Substitutions in a minibinder against the response regulator VraR

The target is the response regulator protein VraR from Actinomycetes.

Target sequence: MIIEPTITVSVVNDYPVVVHGISDMLSSDPRFEVVEVATSTVPERPVDVILFDAFAKLRPEIALSDLLRDPRYIRVLIYSDNLDPQRAHSFMDMGVAGYVSKALGTRELCDAIVRAHNGEPVMRMVETSKDAVAGDWPGRDAGLSAREAEMIALIAQGITNQNIAASCYLSINSVKSYIRSAYRKIGVTRRSQAVLWGVAHGMLPGVATQEFPDSQQPEMLG

Starting design, a 64-residue minibinder: QPPYNAESEARAARLLDLASNYISEEEYQQIVADGKKLNPRERVHYIEVVSKDILRAEGFKVPQ

Predicted structure:
């Protein structure tokens, strides 16, 4: 019996809704073995491809640099709804294997991962259109665009507008405009209300499963 | 993001107590009431973020 080696893939993402969706897409393709990791963590075993998503991450280059230096991970592929060419160029300069739009369908994503695994540089950036809006993000069902959702997610994390602008490659005025539009869509008028909304609607990044120690449990009675 | 524990709860409470000097009693009570809608980890985070935002608006230099 001859079995071609599967490609081991881990999805590194801070948001459970995204991780589950991508894992389901990949699990249907027999070329892959999905190595599951807790949200906001990295695999503790070697994997062939890391699929890295920087959605609403303040300094993604720090985490990305750590992944690229780790010999357990052969290739790192960026999976993003941010199609800004300067951001994509910056990540490619760091040594990622490619930059892939979240608007790709399952077959196209899987093929991109195989190409990246084989050492081919992959650049699959798709300009946003109504027909190409296939990706997912927290707050989409509330009418938030991906950019607006990213603003609310970063606000819910406590990030200032200045730091949002730097992280997203946006002017401060563009950040304010996206925030104003997002506030209108979710029905809030103050930043504290936006923080509450984001926390209540799954816009905080996931936490490692070990951040709430057992000492917080109440005393057992009987 | 700091882990949820007794220390993080105390820190969030101290931040909100300080921030409460710069908002109306009505707004303070609304923050407390809204926090109760959240699980304990989310509540600590919510209180900390909102309190830091209030203090920054008053000119305090507050880390992210």
């Amino acid at each position: 019996m001859i079995i071609e080696p599967t490609i081991t893939v881990s999805v590194v993402n801070d948001y459970p809704v995204v991780v589950h969706g991508i894992s389901d897409m990949l699990s249907s393709d027999p070329r892959f073995e999905v190595v599951e990791v807790a949200t906001s963590t990295v695999p503790e075993r070697p994997v062939d491809v890391i699929l890295f998503d920087a959605f609403a991450k303040l300094r993604p280059e720090i985490a990305l640099s750590d992944l690229l230096r780790d010999p357990r991970y052969i290739r790192v592929l960026i999976y993003s709804d941010n199609l800004d060419p300067q951001r994509a160029h910056s990540f490619m300069d760091m040594g990622v294997a490619g930059y892939v739009s979240k608007a790709l369908g399952t077959r196209e994503l899987c093929d991109a991962i195989v190409r990246a695994h084989n050492g081919e540089p992959v650049m699959r950036m798709v300009e946003t259109s109504k027909d190409a809006v296939a990706g997912d993000w927290p707050g989409r069902d509330a009418g938030l665009s991906a950019r607006e959702a990213e603003m609310i997610a970063l606000i819910a994390q406590g990030i200032t507008n200045q730091n949002i602008a730097a992280s997203c490659y946006l002017s401060i005025n563009s950040v304010k405009s996206y925030i104003r539009s997002a506030y209108r869509k979710i029905g809030v008028t103050r930043r504290s209300q936006a923080v509450l909304w984001g926390v209540a609607h799954g816009m905080l990044p996931g936490v490692a499963t070990q951040e709430f120690p057992d000492s917080q449990q109440p005393e057992m009675l009987g | 993001q700091p882990p949820y524990n007794a220390e993080s709860e105390a820190r969030a409470a101290r931040l909100l107590d300080l921030a409460s000097n710069y908002i109306s009693e009505e707004e303070y009570q609304q923050i407390v009431a809204d926090g109760k809608k959240l699980n304990p980890r989310e509540r600590v985070h919510y209180i900390e973020v909102v309190s830091k935002d209030i203090l920054r608006a008053e000119g305090f230099k507050v880390p992210q």

All structures and binding changes described here are computational predictions, not measurements.

1. The first mutant combines Gln1 to Glu, Arg41 to Glu, Tyr46 to Arg and Val49 to Ala. Gln1 has no stable contact, while on the binder's third helix Arg41 touches target Val207, Tyr46 rests on Val195 and Leu196, and Val49 lies against Gly158 and Val195. This mutant is predicted to bind far less strongly than the starting design and is set aside. It cannot be placed reliably on the target. Putting a charge on a hydrophobic patch and shortening Val49 could both be costly, but their effects cannot be separated from the rest.

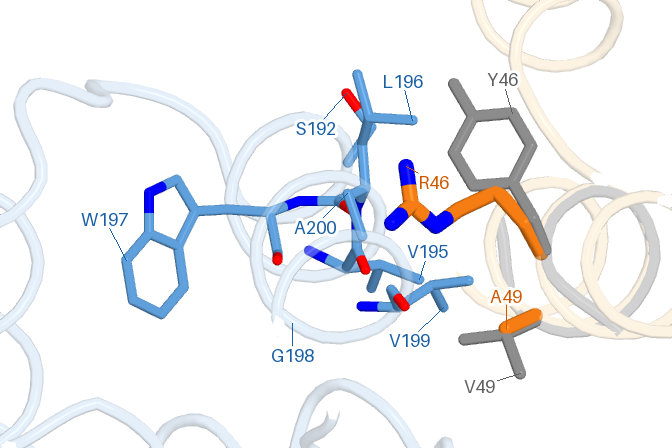
Val49 to Ala and Tyr46 to Arg, overlaid on the earlier pose near target Val195, Leu196 and Val199, with old side chains gray, new ones orange and target residues blue. Each close-up shows one of several predicted models, with close polar atoms joined by dashes; the text goes by what most predictions agree on, which may be fewer bonds.

2. Tyr46 to Leu replaces the binder ring that covers target Val195 and Leu196. With leucine installed, the binder is expected to prove inferior to the starting design, which is retained. No dependable binding geometry emerges. Since leucine is itself nonpolar, hydrophobicity alone seems insufficient here, and the reach or flat face of a ring may matter.

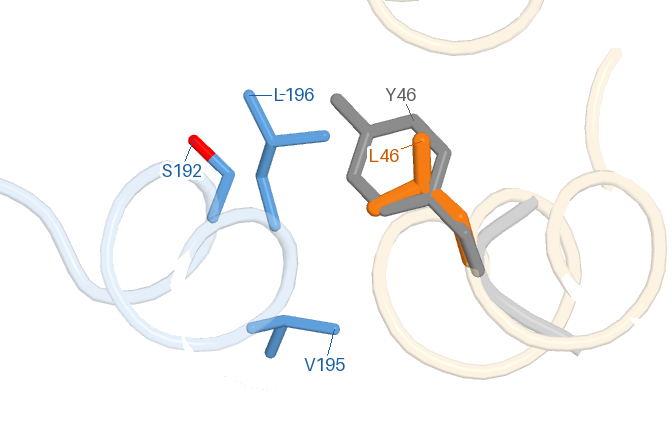
Tyr46 to Leu, overlaid on the earlier pose beside target Ser192, Val195 and Leu196.

3. This mutant carries Glu27 to Leu, Asp34 to Leu, Leu38 to Met and Val49 to Tyr. On the binder's second helix, Glu27 forms a salt bridge with target Arg190 and Asp34 touches Leu196; Leu38, in the following loop, meets Leu196 and Val199, and Val49 meets Gly158 and Val195. The modelled complex is far looser than with the starting design, so the mutant is dropped. Its placement is uncertain. Leucine cannot form the salt bridge, and tyrosine may be too large for the valine site, although neither explanation is isolated.

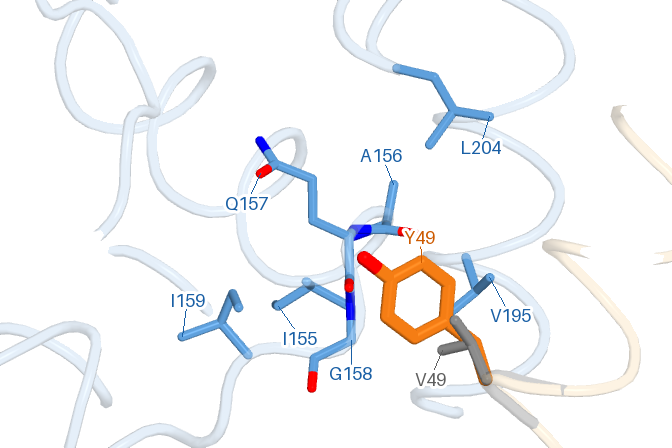
Val49 to Tyr, overlaid on the earlier pose near target Ala156, Gln157, Gly158 and Val195.

4. Pro2 to Arg alters the binder's N-terminal loop, where the proline makes no lasting contact with the target. With arginine adopted, the binder is predicted to hold the target more tightly, and this mutant becomes the best design so far. The binder shifts on the target, yet Arg2 finds no regular partner either. The contacts do not explain the gain.

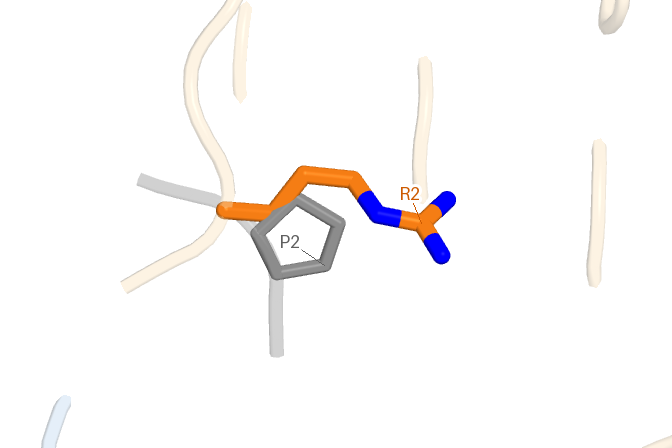
Pro2 to Arg, with no target residue close enough to be drawn.

5. Val49 to Thr exchanges a methyl group for a hydroxyl in the binder side chain facing target Gly158 and Val195. Predicted affinity stands far below that of the best design so far, and valine stays. The binder moves, and Thr49 keeps the contact with Val195 but not with Gly158. Because the two side chains have nearly the same shape, the likely cost is a polar group in a snug, nonpolar site.

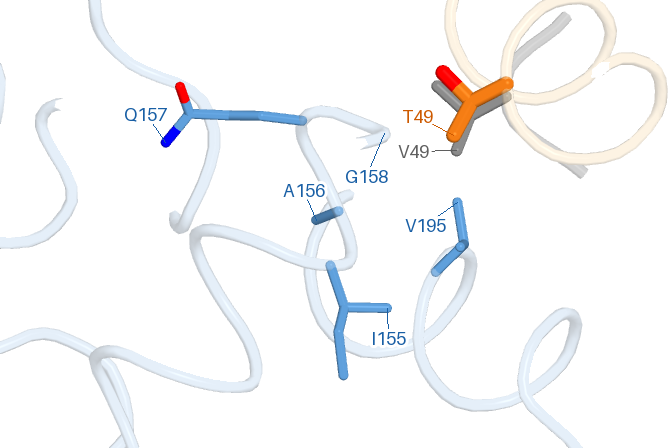
Val49 to Thr beside target Gly158 and Val195.

6. Asp34 to Tyr, Lys36 to Phe, Leu38 to Glu and Val49 to Leu are made together. Asp34 touches target Leu196, Lys36 has no stable partner, Leu38 touches Leu196 and Val199, and Val49 sits against Gly158 and Val195. The prediction is a steep decline from the best design so far, and none is kept. No reliable complex is obtained. Glu38 would bring a charge to nonpolar residues and Leu49 might crowd its site; with the earlier mutants, this suggests that position 49 accepts little change in size or polarity.

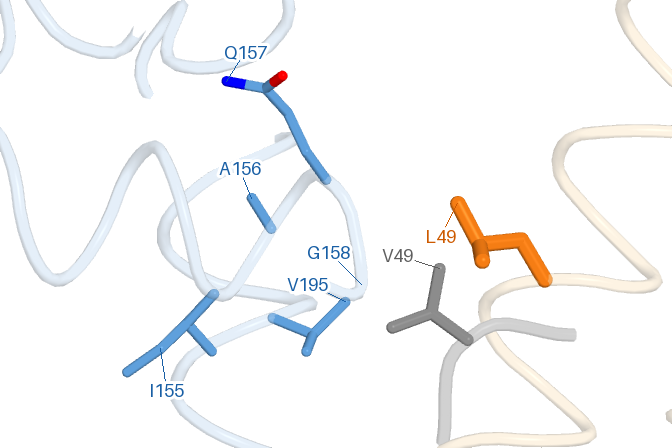
Val49 to Leu near target Ile155, Gly158 and Val195.

7. Tyr46 to Phe removes the hydroxyl from the binder ring lying over target Val195 and Leu196. The mutant is predicted to bind more strongly, and it becomes the best design so far, carrying Arg2 and Phe46. The binder's position adjusts, with Phe46 touching the same residues. A plausible reading, consistent with the leucine and arginine mutants, is that this patch favors an aromatic ring and is better served without a polar tip.

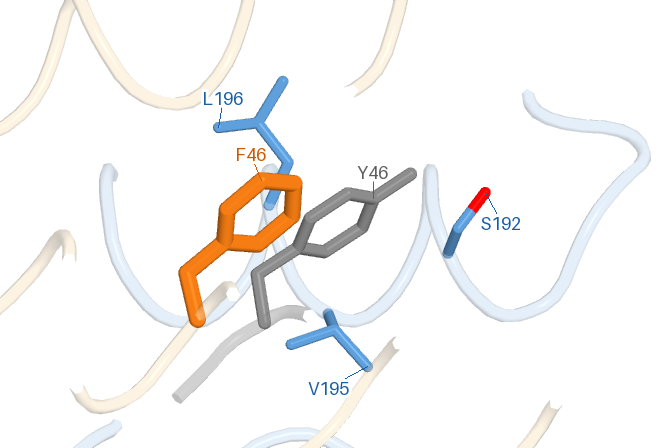
Tyr46 to Phe beside target Ser192, Val195 and Leu196.

8. This mutant combines Ala13 to Leu in the first helix with Glu42 to Lys, Arg43 to Met and Arg56 to Asn in the third. Ala13 grazes target Leu221, Arg43 grazes Pro218 and Leu221, Glu42 rests on Val199, and Arg56 lies against Thr160. With these installed, the binder is expected to prove much inferior to the best design so far, which stands. In the shifted complex, Lys42 keeps its contact with Val199 and adds a hydrogen bond to that residue's backbone. However, Leu13 and Met43 have no stable partners, Asn56 only brushes Thr160, and binder His45 loses its contact with target Gln157. These losses may together outweigh the new bond.

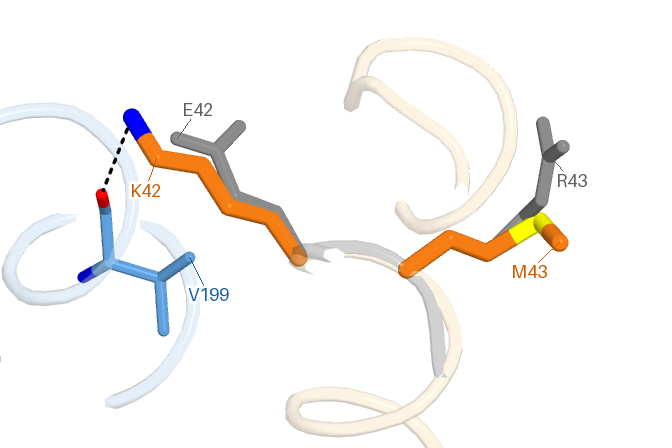
Glu42 to Lys and Arg43 to Met near target Val199, with the earlier binder overlaid on the new pose.

9. Pro3 to His changes an N-terminal loop residue of the binder that has no consistent contact. The modelled complex is about as tight as with the best design so far, and the substitution is not taken up. The binder repositions and His3 reaches target Phe212. This contact between loops apparently adds little, perhaps because both are mobile.

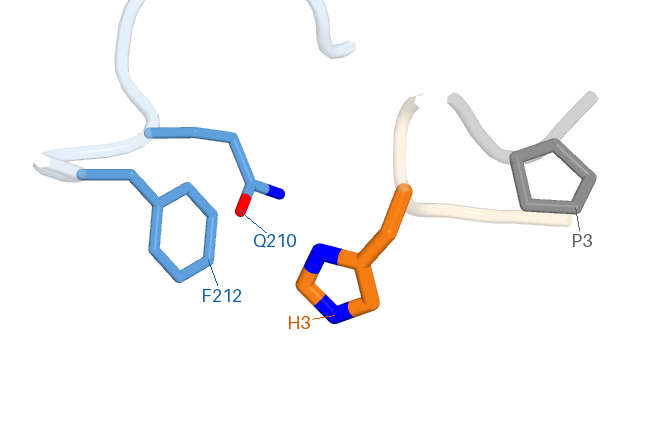
Pro3 to His near target Gln210 and Phe212, with the earlier binder overlaid on the new pose.

10. Ser24 to Asp adds a negative charge just before the binder's second helix, where the serine has no regular target partner. With aspartate in place, the binder is predicted to hold the target more loosely than the best design so far, so serine is retained. Asp24 makes no stable contact either, but the salt bridge between binder Glu27 and target Arg190 disappears. The added charge may disturb nearby Glu27, an indirect effect that could contribute to the decline.

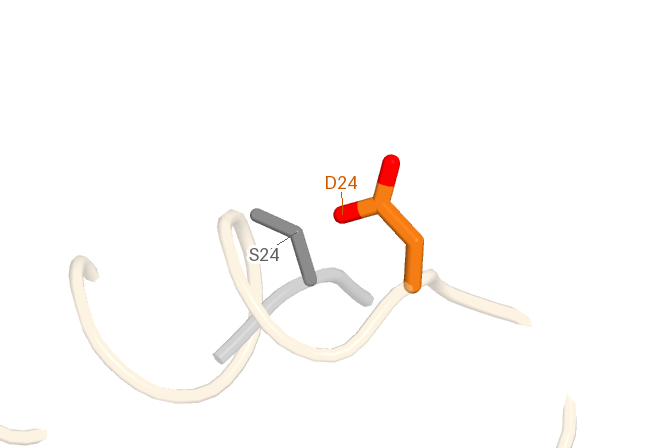
Ser24 to Asp, with no target residue near enough to be shown.

11. This mutant carries Glu9 to Leu, Lys36 to Leu, Asp53 to Tyr and Gln64 to Leu. Glu9 brushes target Leu221, Lys36 has no stable contact, Asp53 forms a salt bridge with Arg191, and the terminal Gln64 lightly touches Gly158, Ile159, Thr160 and Asn163. Computed affinity falls far below that of the best design so far, and the mutant is discarded. The binder shifts, and Tyr53 hydrogen bonds to the backbones of target Ile155 and Ile159 while also touching Gly158, Arg191 and Val195. Leu9 meets Pro218, Leu36 remains unengaged and Leu64 grazes Gln157. The salt bridges to Arg191 and Arg190 are both gone, as is the contact of binder His45 with Gln157. The new contacts seem not to repay these losses, though no single substitution can be blamed.

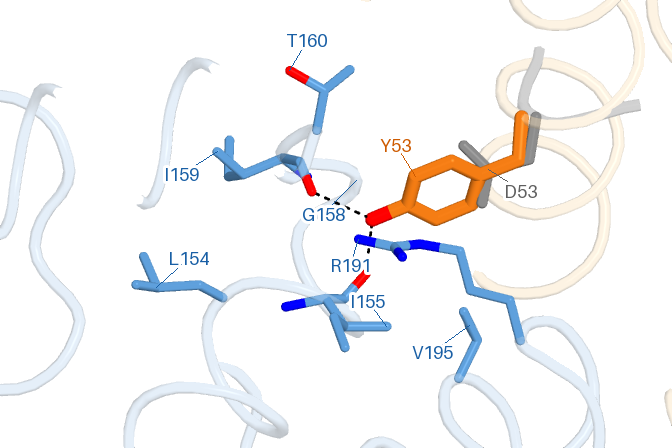
Asp53 to Tyr among target Ile155, Gly158, Ile159, Arg191 and Val195.

12. Asp34 to Leu makes the binder residue next to target Leu196 nonpolar. The prediction shows essentially no departure from the best design so far, and Asp34 stays. As the binder resettles, Leu34 touches both Leu196 and Ala200, binder Gln30 reaches Leu196, and Phe46 reaches Val199. In exchange, Leu38 leaves Leu196, Glu42 leaves Val199, and Asp53 still touches Arg191 but without the salt bridge. Gains and losses appear to cancel.

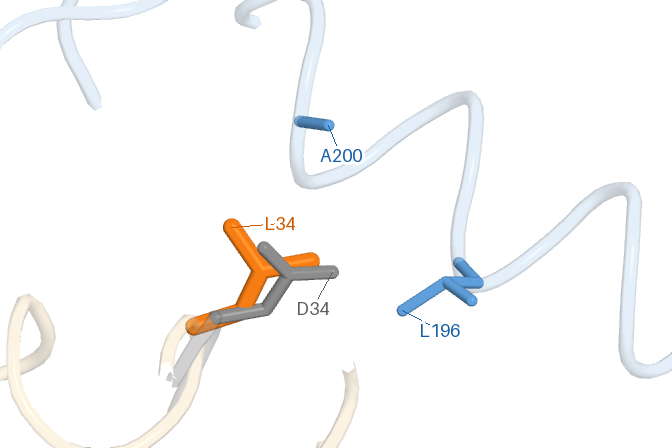
Asp34 to Leu beside target Leu196 and Ala200, with the earlier binder overlaid on the new pose.

13. Pro3 to His, Ala33 to Lys, Glu42 to Gln and Val62 to Phe are combined. Among the original residues, only Glu42 has a stable contact, with target Val199. This mutant is predicted to bind more strongly and becomes the best design so far, so all four substitutions join Arg2 and Phe46. In the adjusted complex, Gln42 stays against Val199 and hydrogen bonds to its backbone, and binder Leu38 gains Ala200. His3, Lys33 and Phe62 have no lasting partners. An amide can donate a hydrogen bond to a backbone carbonyl, which a charged glutamate cannot, making Gln42 a plausible contributor. It is not tested alone, however, and Lys42 bonds to the same backbone in a mutant predicted to bind far less well.

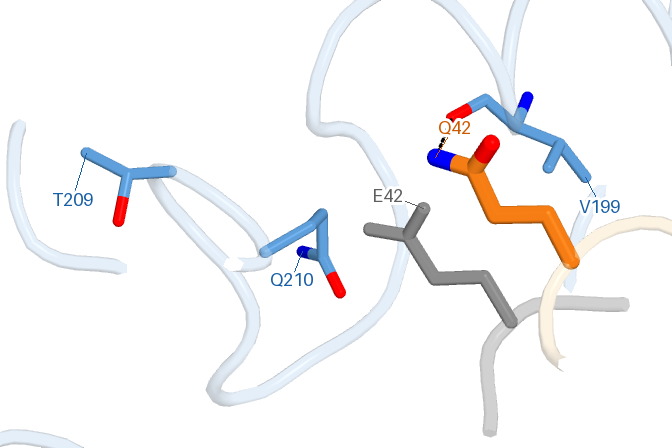
Glu42 to Gln near target Val199, Thr209 and Gln210.

14. His45 to Phe replaces a third-helix residue of the binder that hydrogen bonds to the backbone of target Ala156 and lies against Gln157 and Leu204. With phenylalanine installed, the binder is expected to prove far inferior to the best design so far, and histidine is kept. The binder shifts; Phe45 still touches Gln157 and Leu204 but has no ring nitrogen for the hydrogen bond. That bond is therefore likely to be an important anchor that nonpolar contact cannot replace.

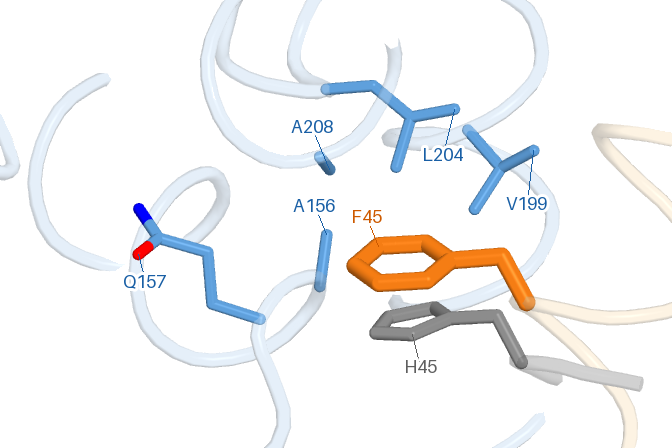
His45 to Phe near target Ala156, Gln157 and Leu204.

15. Asn5 to Arg changes a residue of the binder's N-terminal loop with no stable target contact. The complex is expected to differ little in strength from that of the best design so far, and Asn5 is retained. Although the binder moves, Arg5 also stays unengaged, so added positive charge in this loop does not seem to be a general benefit.

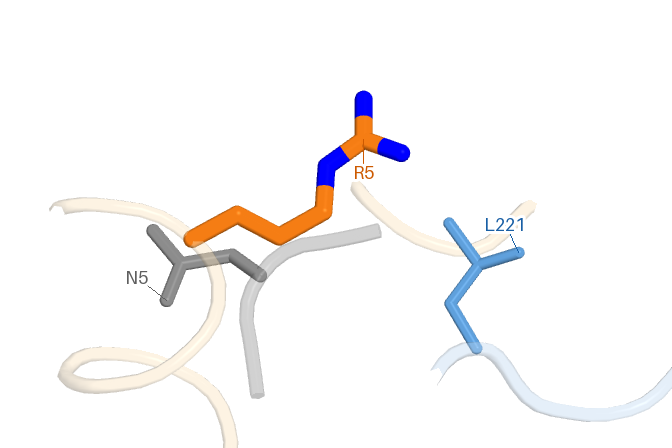
Asn5 to Arg, with target Leu221 drawn.

The best design overall is mutant 13, which carries Pro2 to Arg, Pro3 to His, Ala33 to Lys, Glu42 to Gln, Tyr46 to Phe and Val62 to Phe. It is predicted to bind far more strongly than the starting design, and its interface is modelled with confidence.

Final sequence: QRHYNAESEARAARLLDLASNYISEEEYQQIVKDGKKLNPRQRVHFIEVVSKDILRAEGFKFPQ

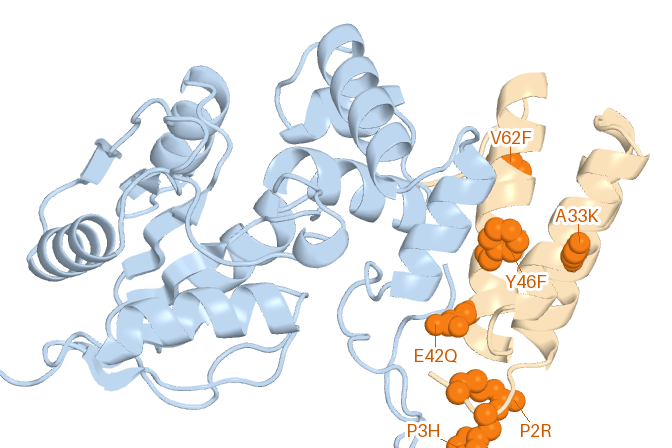
The final complex, with the target pale blue, the binder pale orange and side chains that differ from the start as orange spheres.

The predictions favor a binder whose third helix covers the nonpolar face formed by target Val195, Leu196 and Val199. The preferred binder residues are phenylalanine at 46 and valine at 49, the latter fitted against target Gly158 and Val195. Val50 adds contact with Ser192 and Val195, and Leu38 with Leu196, Val199 and Ala200. Around this core, the predictions favor polar groups with specific partners: histidine at 45 for the Ala156 backbone and, less certainly, glutamine at 42 for the Val199 backbone and aspartate at 53 for Arg191. At the edges, binder Arg41 meets Phe212, Arg56 meets Thr160 and Gln64 meets Ile159 and Asn163, while position 34 accepts aspartate or leucine.

The predictions disfavor a polar side chain at 49, an aliphatic replacement for the ring at 46, loss of hydrogen bonding at 45 and aspartate at 24. Resizing residue 49 also appears unfavorable, although it is tested only alongside other substitutions. New contacts bring no predicted gain in the mutants that give up established ones to make them.